# Testing substitutions in a nanobody against GlcNAc-PI de-N-acetylase

The target is a GlcNAc-PI de-N-acetylase from Bacillales, possibly one domain of the full protein.

Target sequence: MLNAGNERILIIAPHSDDEVLGCGGLIERACGLGNQVKVVIAALGDTTFIHSGMKVTADIRKKELSDALSFLGCEDYEVMFEDKEGILDTIPQKQLVSKIDDILMNFKPSMVFIPYPSFHQDHKALFHACMASLRPQPHQNYKLIAMYEYPLIVWQYPRINNAGELFLDLSEKIEMKVKAMKMHVSQIRESQHLISPESIKKWAEKRGMENGCKYAEKYYILRAQLF

Starting nanobody (VHH): EVQLVESGGGLVQPGGSLRLSCAASGVTSSTILVGWFRQAPGKGREFVATHIELASNERTNYADSVKGRFTISRDNAGNSVYLQMNSLRAEDTAVYYCLFKIKDSEYPTGYENYWGQGTQVTVSS

Co-folded model of the target and the binder:
Amino acid sequence: MLNAGNERILIIAPHSDDEVLGCGGLIERACGLGNQVKVVIAALGDTTFIHSGMKVTADIRKKELSDALSFLGCEDYEVMFEDKEGILDTIPQKQLVSKIDDILMNFKPSMVFIPYPSFHQDHKALFHACMASLRPQPHQNYKLIAMYEYPLIVWQYPRINNAGELFLDLSEKIEMKVKAMKMHVSQIRESQHLISPESIKKWAEKRGMENGCKYAEKYYILRAQLF
Amino acid sequence: EVQLVESGGGLVQPGGSLRLSCAASGVTSSTILVGWFRQAPGKGREFVATHIELASNERTNYADSVKGRFTISRDNAGNSVYLQMNSLRAEDTAVYYCLFKIKDSEYPTGYENYWGQGTQVTVSS
Repeated sequence: MLNAGNERILIIAPHSDDEVLGCGGLIERACGLGNQVKVVIAALGDTTFIHSGMKVTADIRKKELSDALSFLGCEDYEVMFEDKEGILDTIPQKQLVSKIDDILMNFKPSMVFIPYPSFHQDHKALFHACMASLRPQPHQNYKLIAMYEYPLIVWQYPRINNAGELFLDLSEKIEMKVKAMKMHVSQIRESQHLISPESIKKWAEKRGMENGCKYAEKYYILRAQLF
Repeated sequence: EVQLVESGGGLVQPGGSLRLSCAASGVTSSTILVGWFRQAPGKGREFVATHIELASNERTNYADSVKGRFTISRDNAGNSVYLQMNSLRAEDTAVYYCLFKIKDSEYPTGYENYWGQGTQVTVSS
């Protein structure tokens, strides 16, 4: 699927770090095989760590994003909204859809990966906007539209039934995903946290067992077209 | 304009060796990946070898079918990529294409793939 080096893969993430949590393995594999990968971060702004009280600026987070993506082999990213992290649900859906439509028109992806919806207002708002932008139309060439997950899916929006399962075997590359997550230095959580570097490896191991391998990344197929 | 010219293909007996070259011209920005792909008659193009040139994680990937037999390399001037092909087999018969992925500063963080025209490798006794 990726071996011809001719796929154009779009990954749409609510916040910086979600692209690694959900698709870090996919980004590394696709880029290493010469495919074109674009990562879109819907919102990026200042954050404060709850435990330390330390404020992390959007500029620091942009640097971390760029470092993690470059490490995975991806140089193509953009941010849709600055200063809107946590409040994407306050943006009229038409604005979200319009931005996504422009990205789709300009990048012309063959594969699109969107977030699985959750109770987080930004994940939910972005999922709905992505689904609206990806409506079936004449002359579309999407080979695959899928949702990606991460450990917080255990606190999930009600299950979307009828999605197919798609796995990427990460058994040889899991440490690349873990290291990329650690490059989001300001977002590193304690080891028992659901999105800690340790937890993403444990989650990948669980998904690997479902696919008969040591480690995997899992996606949920919304629409696929073979040719 | 970026242009890629492959050379070094030809006819070789099984067990033989060839060295493919790809010369790039018109490159005005950073190269982030170079690679070789091949297409056998009646088949789709397939990955052979890539080299990621990002300073933070420079690495090389090979298709399982060529590991230990083929070596990708690069001149440090940045304008050529090579494929040393040893212990050639009939299944290696294909048109070989080079790839340069080059950063495009027209968009904030974009890049483009550039492909050569191909060089024929035929492995036959």

The site spans the target's N-terminal loop, a helix-to-strand stretch from E28 to Q36, and another from D67 to Y77. Numbering is sequential along each chain, and residues below belong to the binder unless marked as the target's.

All structures and outcomes here are computed, not measured. Each candidate is built from and compared with the reference, the best design so far.

## L99M

L99 in CDR3 only grazes target G34. Introduced into the starting design, L99M produces a predicted gain in binding and becomes the reference. Methionine grazes the same glycine, and T109 stops resting against target Y77, so the contacts do not explain the gain.

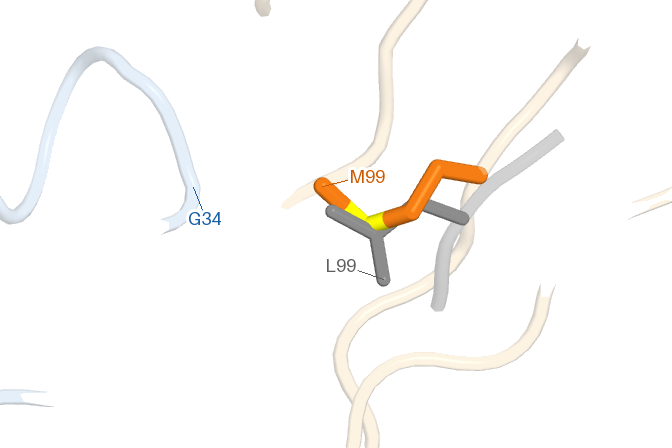
L99M beside target G34, with the old side chain gray, the new one orange and the target blue. The close-ups each come from a single predicted structure, whose polar contacts are dashed; the text counts only contacts that most of the models share.

## I32K+L54E+R59Y+Y111L

I32 touches target E75, L54 covers target S70, G73 and E75, R59 forms a salt bridge with target E28, and Y111 lies against target Q36 and D76. This candidate shows a large loss in predicted affinity and is discarded. No reliable binding arrangement emerges. Removing the salt bridge or placing glutamate near target E75 could contribute, but neither is tested alone.

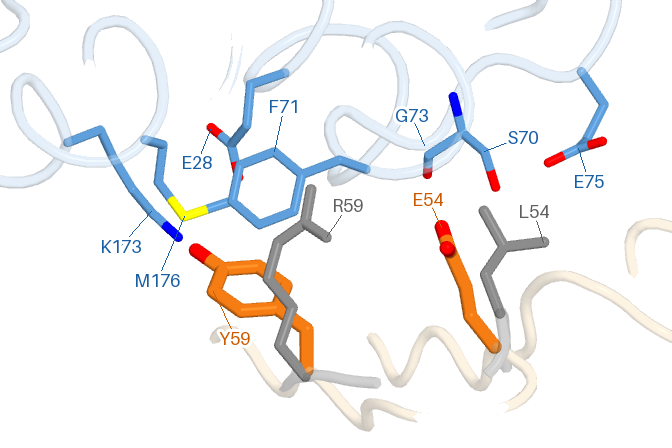
R59Y and L54E laid onto the reference pose, near target E28, S70 and E75.

## A55P+S56Q+N57V+G110A

A55 has no steady partner, S56 hydrogen-bonds to target S70, N57 to the backbone of target F71, and G110 brushes target D76. Against the reference, the candidate is predicted to bind better, and all four substitutions are kept.

Q56 spreads across target D67, S70, F71 and M183, V57 stays against target F71, P55 grazes target S70, and A110 meets target D76. Glutamine's reach and proline's stiffness may outweigh contacts lost at I32, L33 and R59, though the credit cannot be divided.

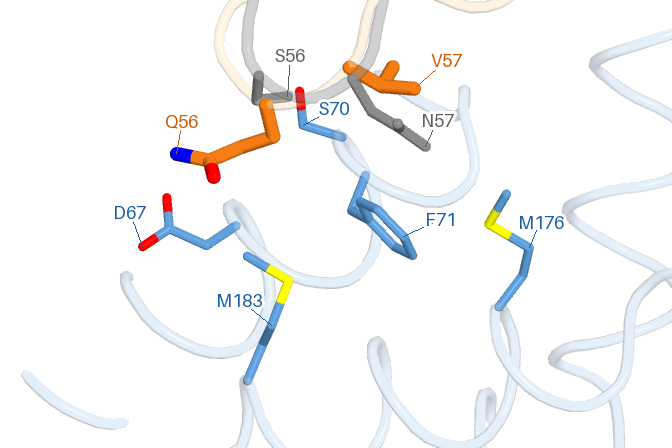
S56Q and N57V with target D67, S70, F71 and M183.

## I52S+L54Y+A110R+E112Q

I52 lightly touches target C31 and G32, L54 covers target S70, G73 and E75, A110 meets target D76, and E112 brushes target R8 and Q36. Compared with the reference, these substitutions produce looser modelled binding and are dropped.

S52 and R110 find no steady partner, Q112 grazes target Q36, and Y54 hydrogen-bonds to the backbone of target G73. Q56 loses its packing against target D67 and S70, suggesting that CDR2 sits less snugly.

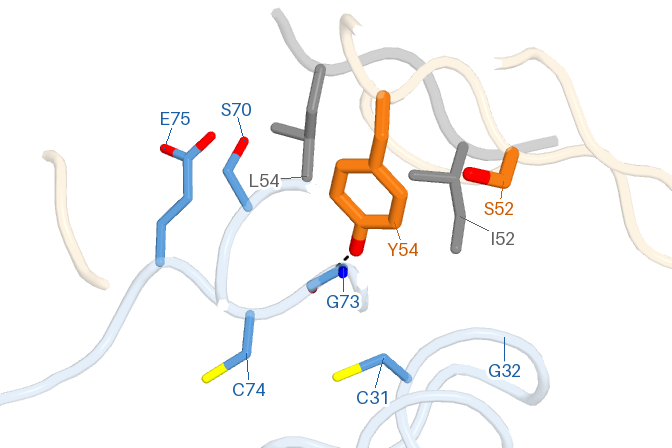
L54Y and I52S with target C31, G32, S70, G73 and E75.

## I32L+L54S

I32 now lacks a steady contact, while L54 still lies across target S70, G73 and E75. Engineered into the reference, I32L+L54S tightens predicted binding and is carried forward.

S54 hydrogen-bonds to the side chain and backbone of target S70, and both L32 and P55 settle against target E75. A small hydroxyl group plausibly suits this polar patch better than leucine, although either substitution could supply the gain.

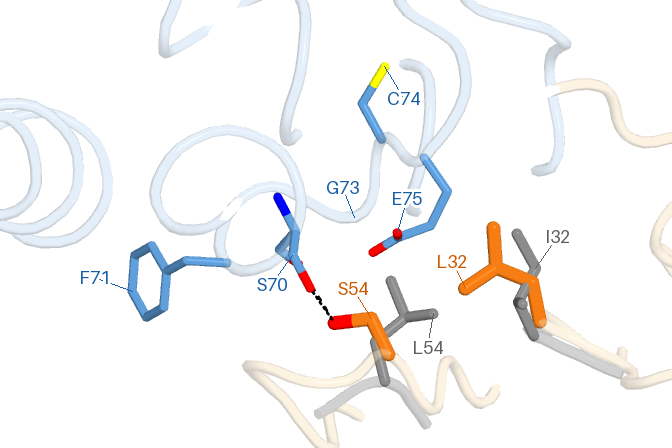
L54S and I32L with target S70, G73 and E75.

## A110I+N113M

A110 skims target D76, while N113 hydrogen-bonds to the backbones of target G5 and G34 and leans on target Q36. Predicted binding strength is far lower than for the reference, which stays. The candidate has no dependable pose. Methionine cannot reproduce the amide's hydrogen bonds, a likely cost, and isoleucine may also crowd the loop.

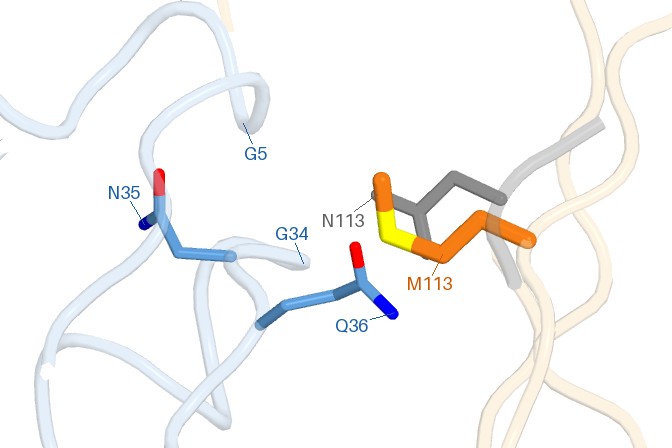
N113M with target G5, G34, N35 and Q36.

## L32I+P55S+Q56L+R59S

L32 and P55 touch target E75, Q56 hydrogen-bonds to target D67, and R59 pairs with target E28. Introduced into the reference, the set produces a large predicted loss in binding and is rejected.

I32 still touches target E75, and S55 hydrogen-bonds to target S70. L56 keeps much of glutamine's packing without its hydrogen bonds, and S59 has no steady partner. The missing polar links to two target acids are a plausible cause.

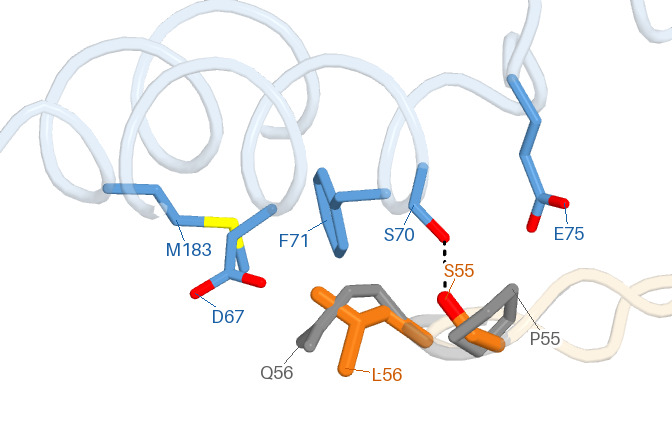
Q56L and P55S with target D67, S70, F71 and E75.

## S29F+E53D

Neither S29 nor E53 steadily contacts the target. The candidate shows essentially no change in computed affinity, so the reference stands. K101 gains a hydrogen bond to target Q36, but both new residues remain off the interface, which probably explains the tolerance.

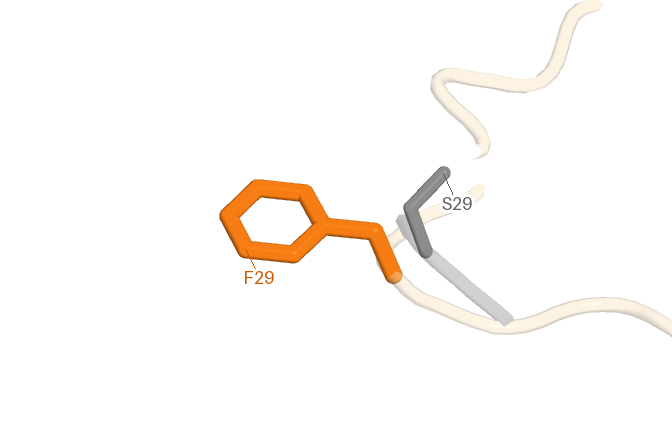
S29F, with no target residue close enough to draw.

## P55R+K101Y+T109W+N113S

P55 rests on target E75, and T109 skims target E75 to Y77. K101 hydrogen-bonds to the target backbone at G34 and N35, and N113 does so at target G5 and G34. Against the reference, the prediction is worse, and the set is dropped.

R55 forms salt bridges with target D67 and E75, while W109 makes only glancing contact. Y101 and S113 now contact just target Q36. The lost backbone bonds may matter more than the new charge pairs, which must compete with water.

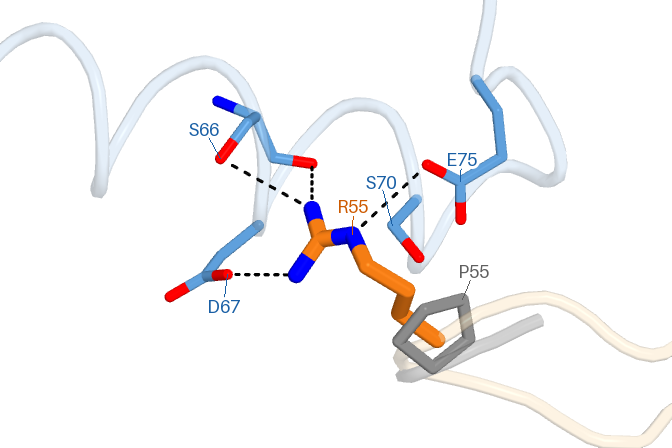
P55R with target S66, D67, S70 and E75.

## Y111A+N113T

Y111 lies against target E75 and bonds through its backbone to target Q36, while N113 bridges target G5 and G34. Compared with the reference, the pair produces much looser predicted binding and is discarded. No trustworthy complex results. Alanine removes the aromatic surface and threonine may be too short for the bridge, so either could be responsible.

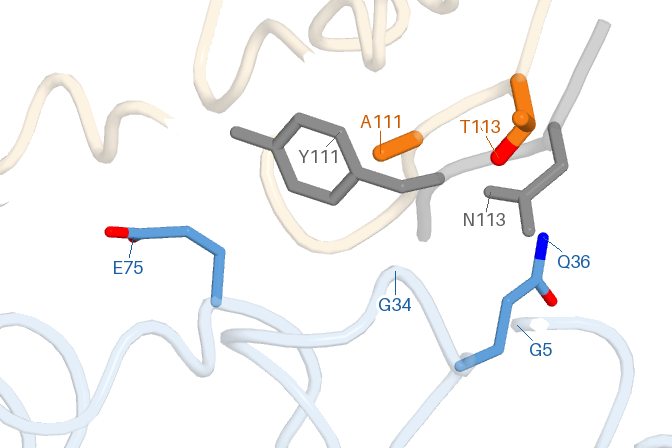
N113T and Y111A with target G5, G34, Q36 and E75.

## L33Y

L33 in CDR1 sits against target G34. Engineered into the reference, L33Y greatly loosens modelled binding and is not kept.

Tyrosine instead lies against target C31 and G32, hydrogen-bonding to the cysteine's backbone, and P55 loses its packing on target E75. Here the loss belongs to a single substitution. Glycine allows a close approach, and the larger ring probably disturbs that fit despite its new bond.

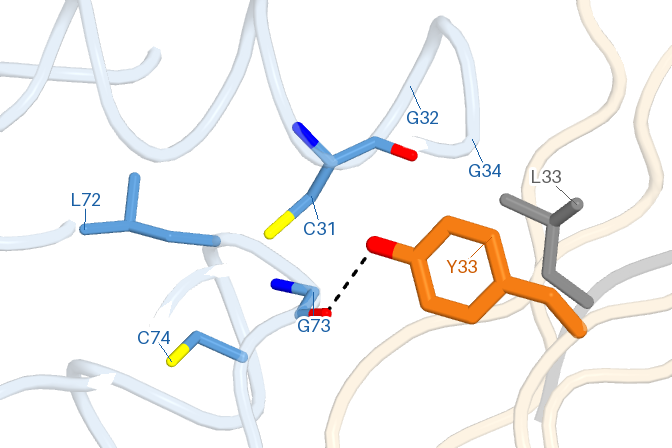
L33Y with target C31, G32 and G34.

## L33K+P55S

L33 touches target G34, and P55 touches target E75. Expected binding strength is far lower than for the reference, which is retained.

K33 bonds to the backbone of target C31, S55 only brushes target S70, and K101 loses its bonds to target G34 and N35. As with tyrosine, replacing leucine may upset the fit around target G34, though P55S could contribute.

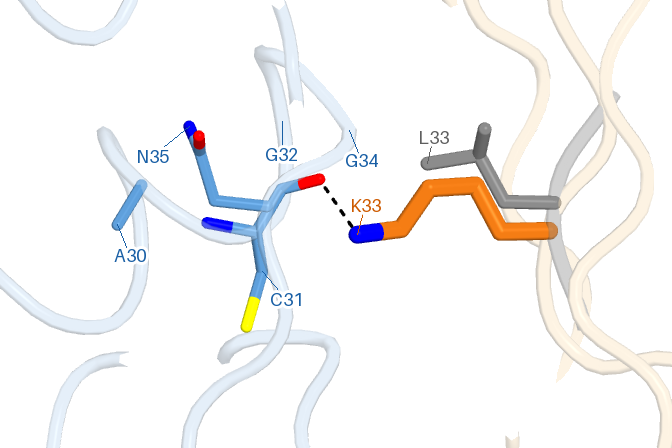
L33K with target C31, G32, G34 and N35.

## T31I+E58I

T31 and E58 have no lasting target contacts. Introduced into the reference, T31I+E58I produces about no net change in predicted binding and is not adopted. Neither isoleucine engages the target, so the added hydrophobic surface presumably has nothing to cover.

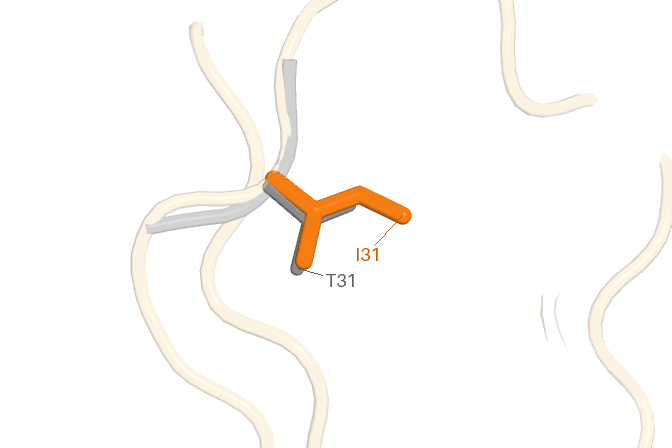
T31I, with no target residue near enough to show.

## S29F+Y107T

S29 and Y107 both lack steady target partners. Computed affinity for this candidate is about unchanged, and the reference stays. F29 and T107 also lack partners, suggesting that even CDR positions can vary considerably in size when they are off the interface.

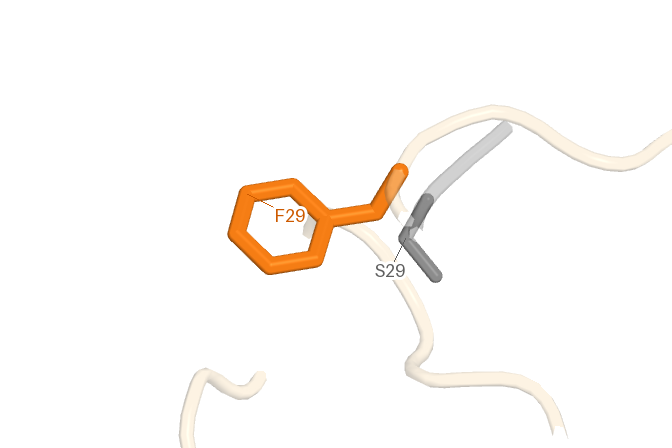
S29F, with no target residue within drawing distance.

## L32K+T50Y

L32 rests on target E75, while T50 sits against target G32 and hydrogen-bonds to its backbone. Against the reference, predicted binding is far worse, and the pair is rejected. The binder cannot be placed reliably. Tyrosine may be too large for threonine's close fit, but the lysine's effect cannot be separated.

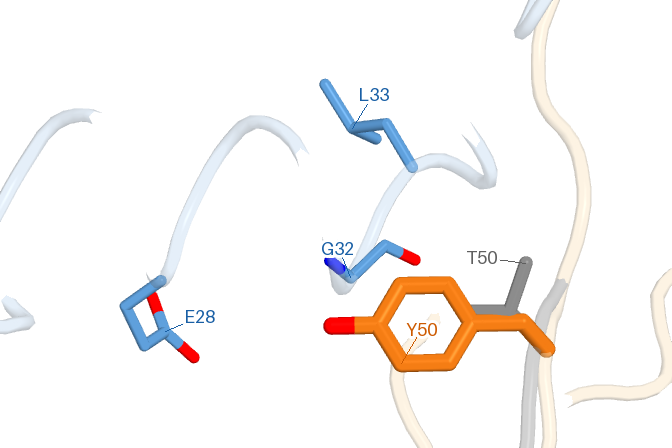
T50Y laid onto the reference pose, near target E28, G32 and L33.

## L33I+T50R+S54Y+E112M

L33 touches target G34, while T50, S54 and E112 hydrogen-bond to target G32, S70 and Q36, respectively. Compared with the reference, the set produces much looser predicted binding and is dropped. No convincing pose emerges. Bulky replacements for two small hydroxyl residues could cause crowding, although any of the four substitutions may contribute.

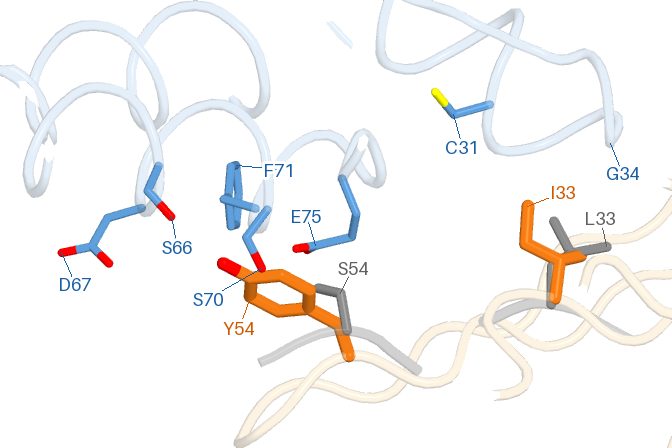
S54Y and L33I laid onto the reference pose, near target G34, S70 and E75.

## The resulting design

The best design carries I32L+L54S+A55P+S56Q+N57V+L99M+G110A. It is predicted to bind far better than the start, with a confidently modelled interface.

Final sequence: EVQLVESGGGLVQPGGSLRLSCAASGVTSSTLLVGWFRQAPGKGREFVATHIESPQVERTNYADSVKGRFTISRDNAGNSVYLQMNSLRAEDTAVYYCMFKIKDSEYPTAYENYWGQGTQVTVSS

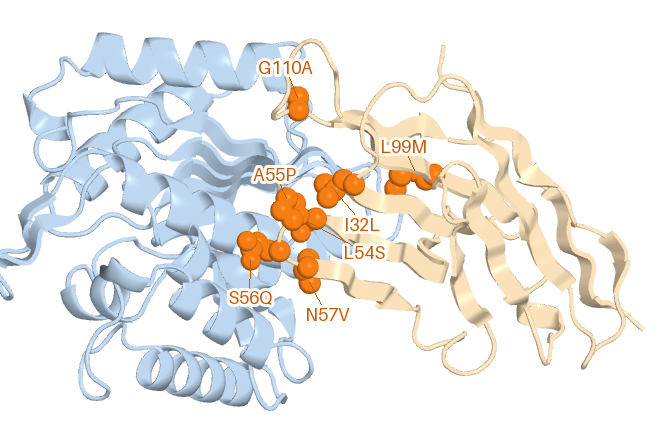
The final complex, with the target pale blue, the binder pale orange and side chains that differ from the start as orange spheres.

## What this target wants from a binder

Around target G32 to N35, the predictions favor a close fit and hydrogen bonds to exposed backbone: leucine at binder position 33, small polar T50, and the donors K101 and N113. Methionine is preferred to leucine at binder position 99, for unclear reasons. Y111 adds aromatic packing on target E75, while framework residues F37, R45 and F47, never varied, hold the target's N-terminal loop.

Along target D67 to E75, they favor a small hydroxyl at S54, a long amide at Q56, and nonpolar packing from L32, P55 and V57. R59 supplies a positive charge for target E28. Most of these preferences come from grouped substitutions, so individual roles remain inferences.

The predictions disfavor tyrosine at binder position 33, along with combinations that put bulky residues at 50 or 54 or remove the polar links made by Q56, R59, K101 and N113. Changes at binder positions 29, 31, 53, 58 and 107 appear neutral. A new hydrogen bond or salt bridge offers little predicted benefit when the existing fit is lost along the way.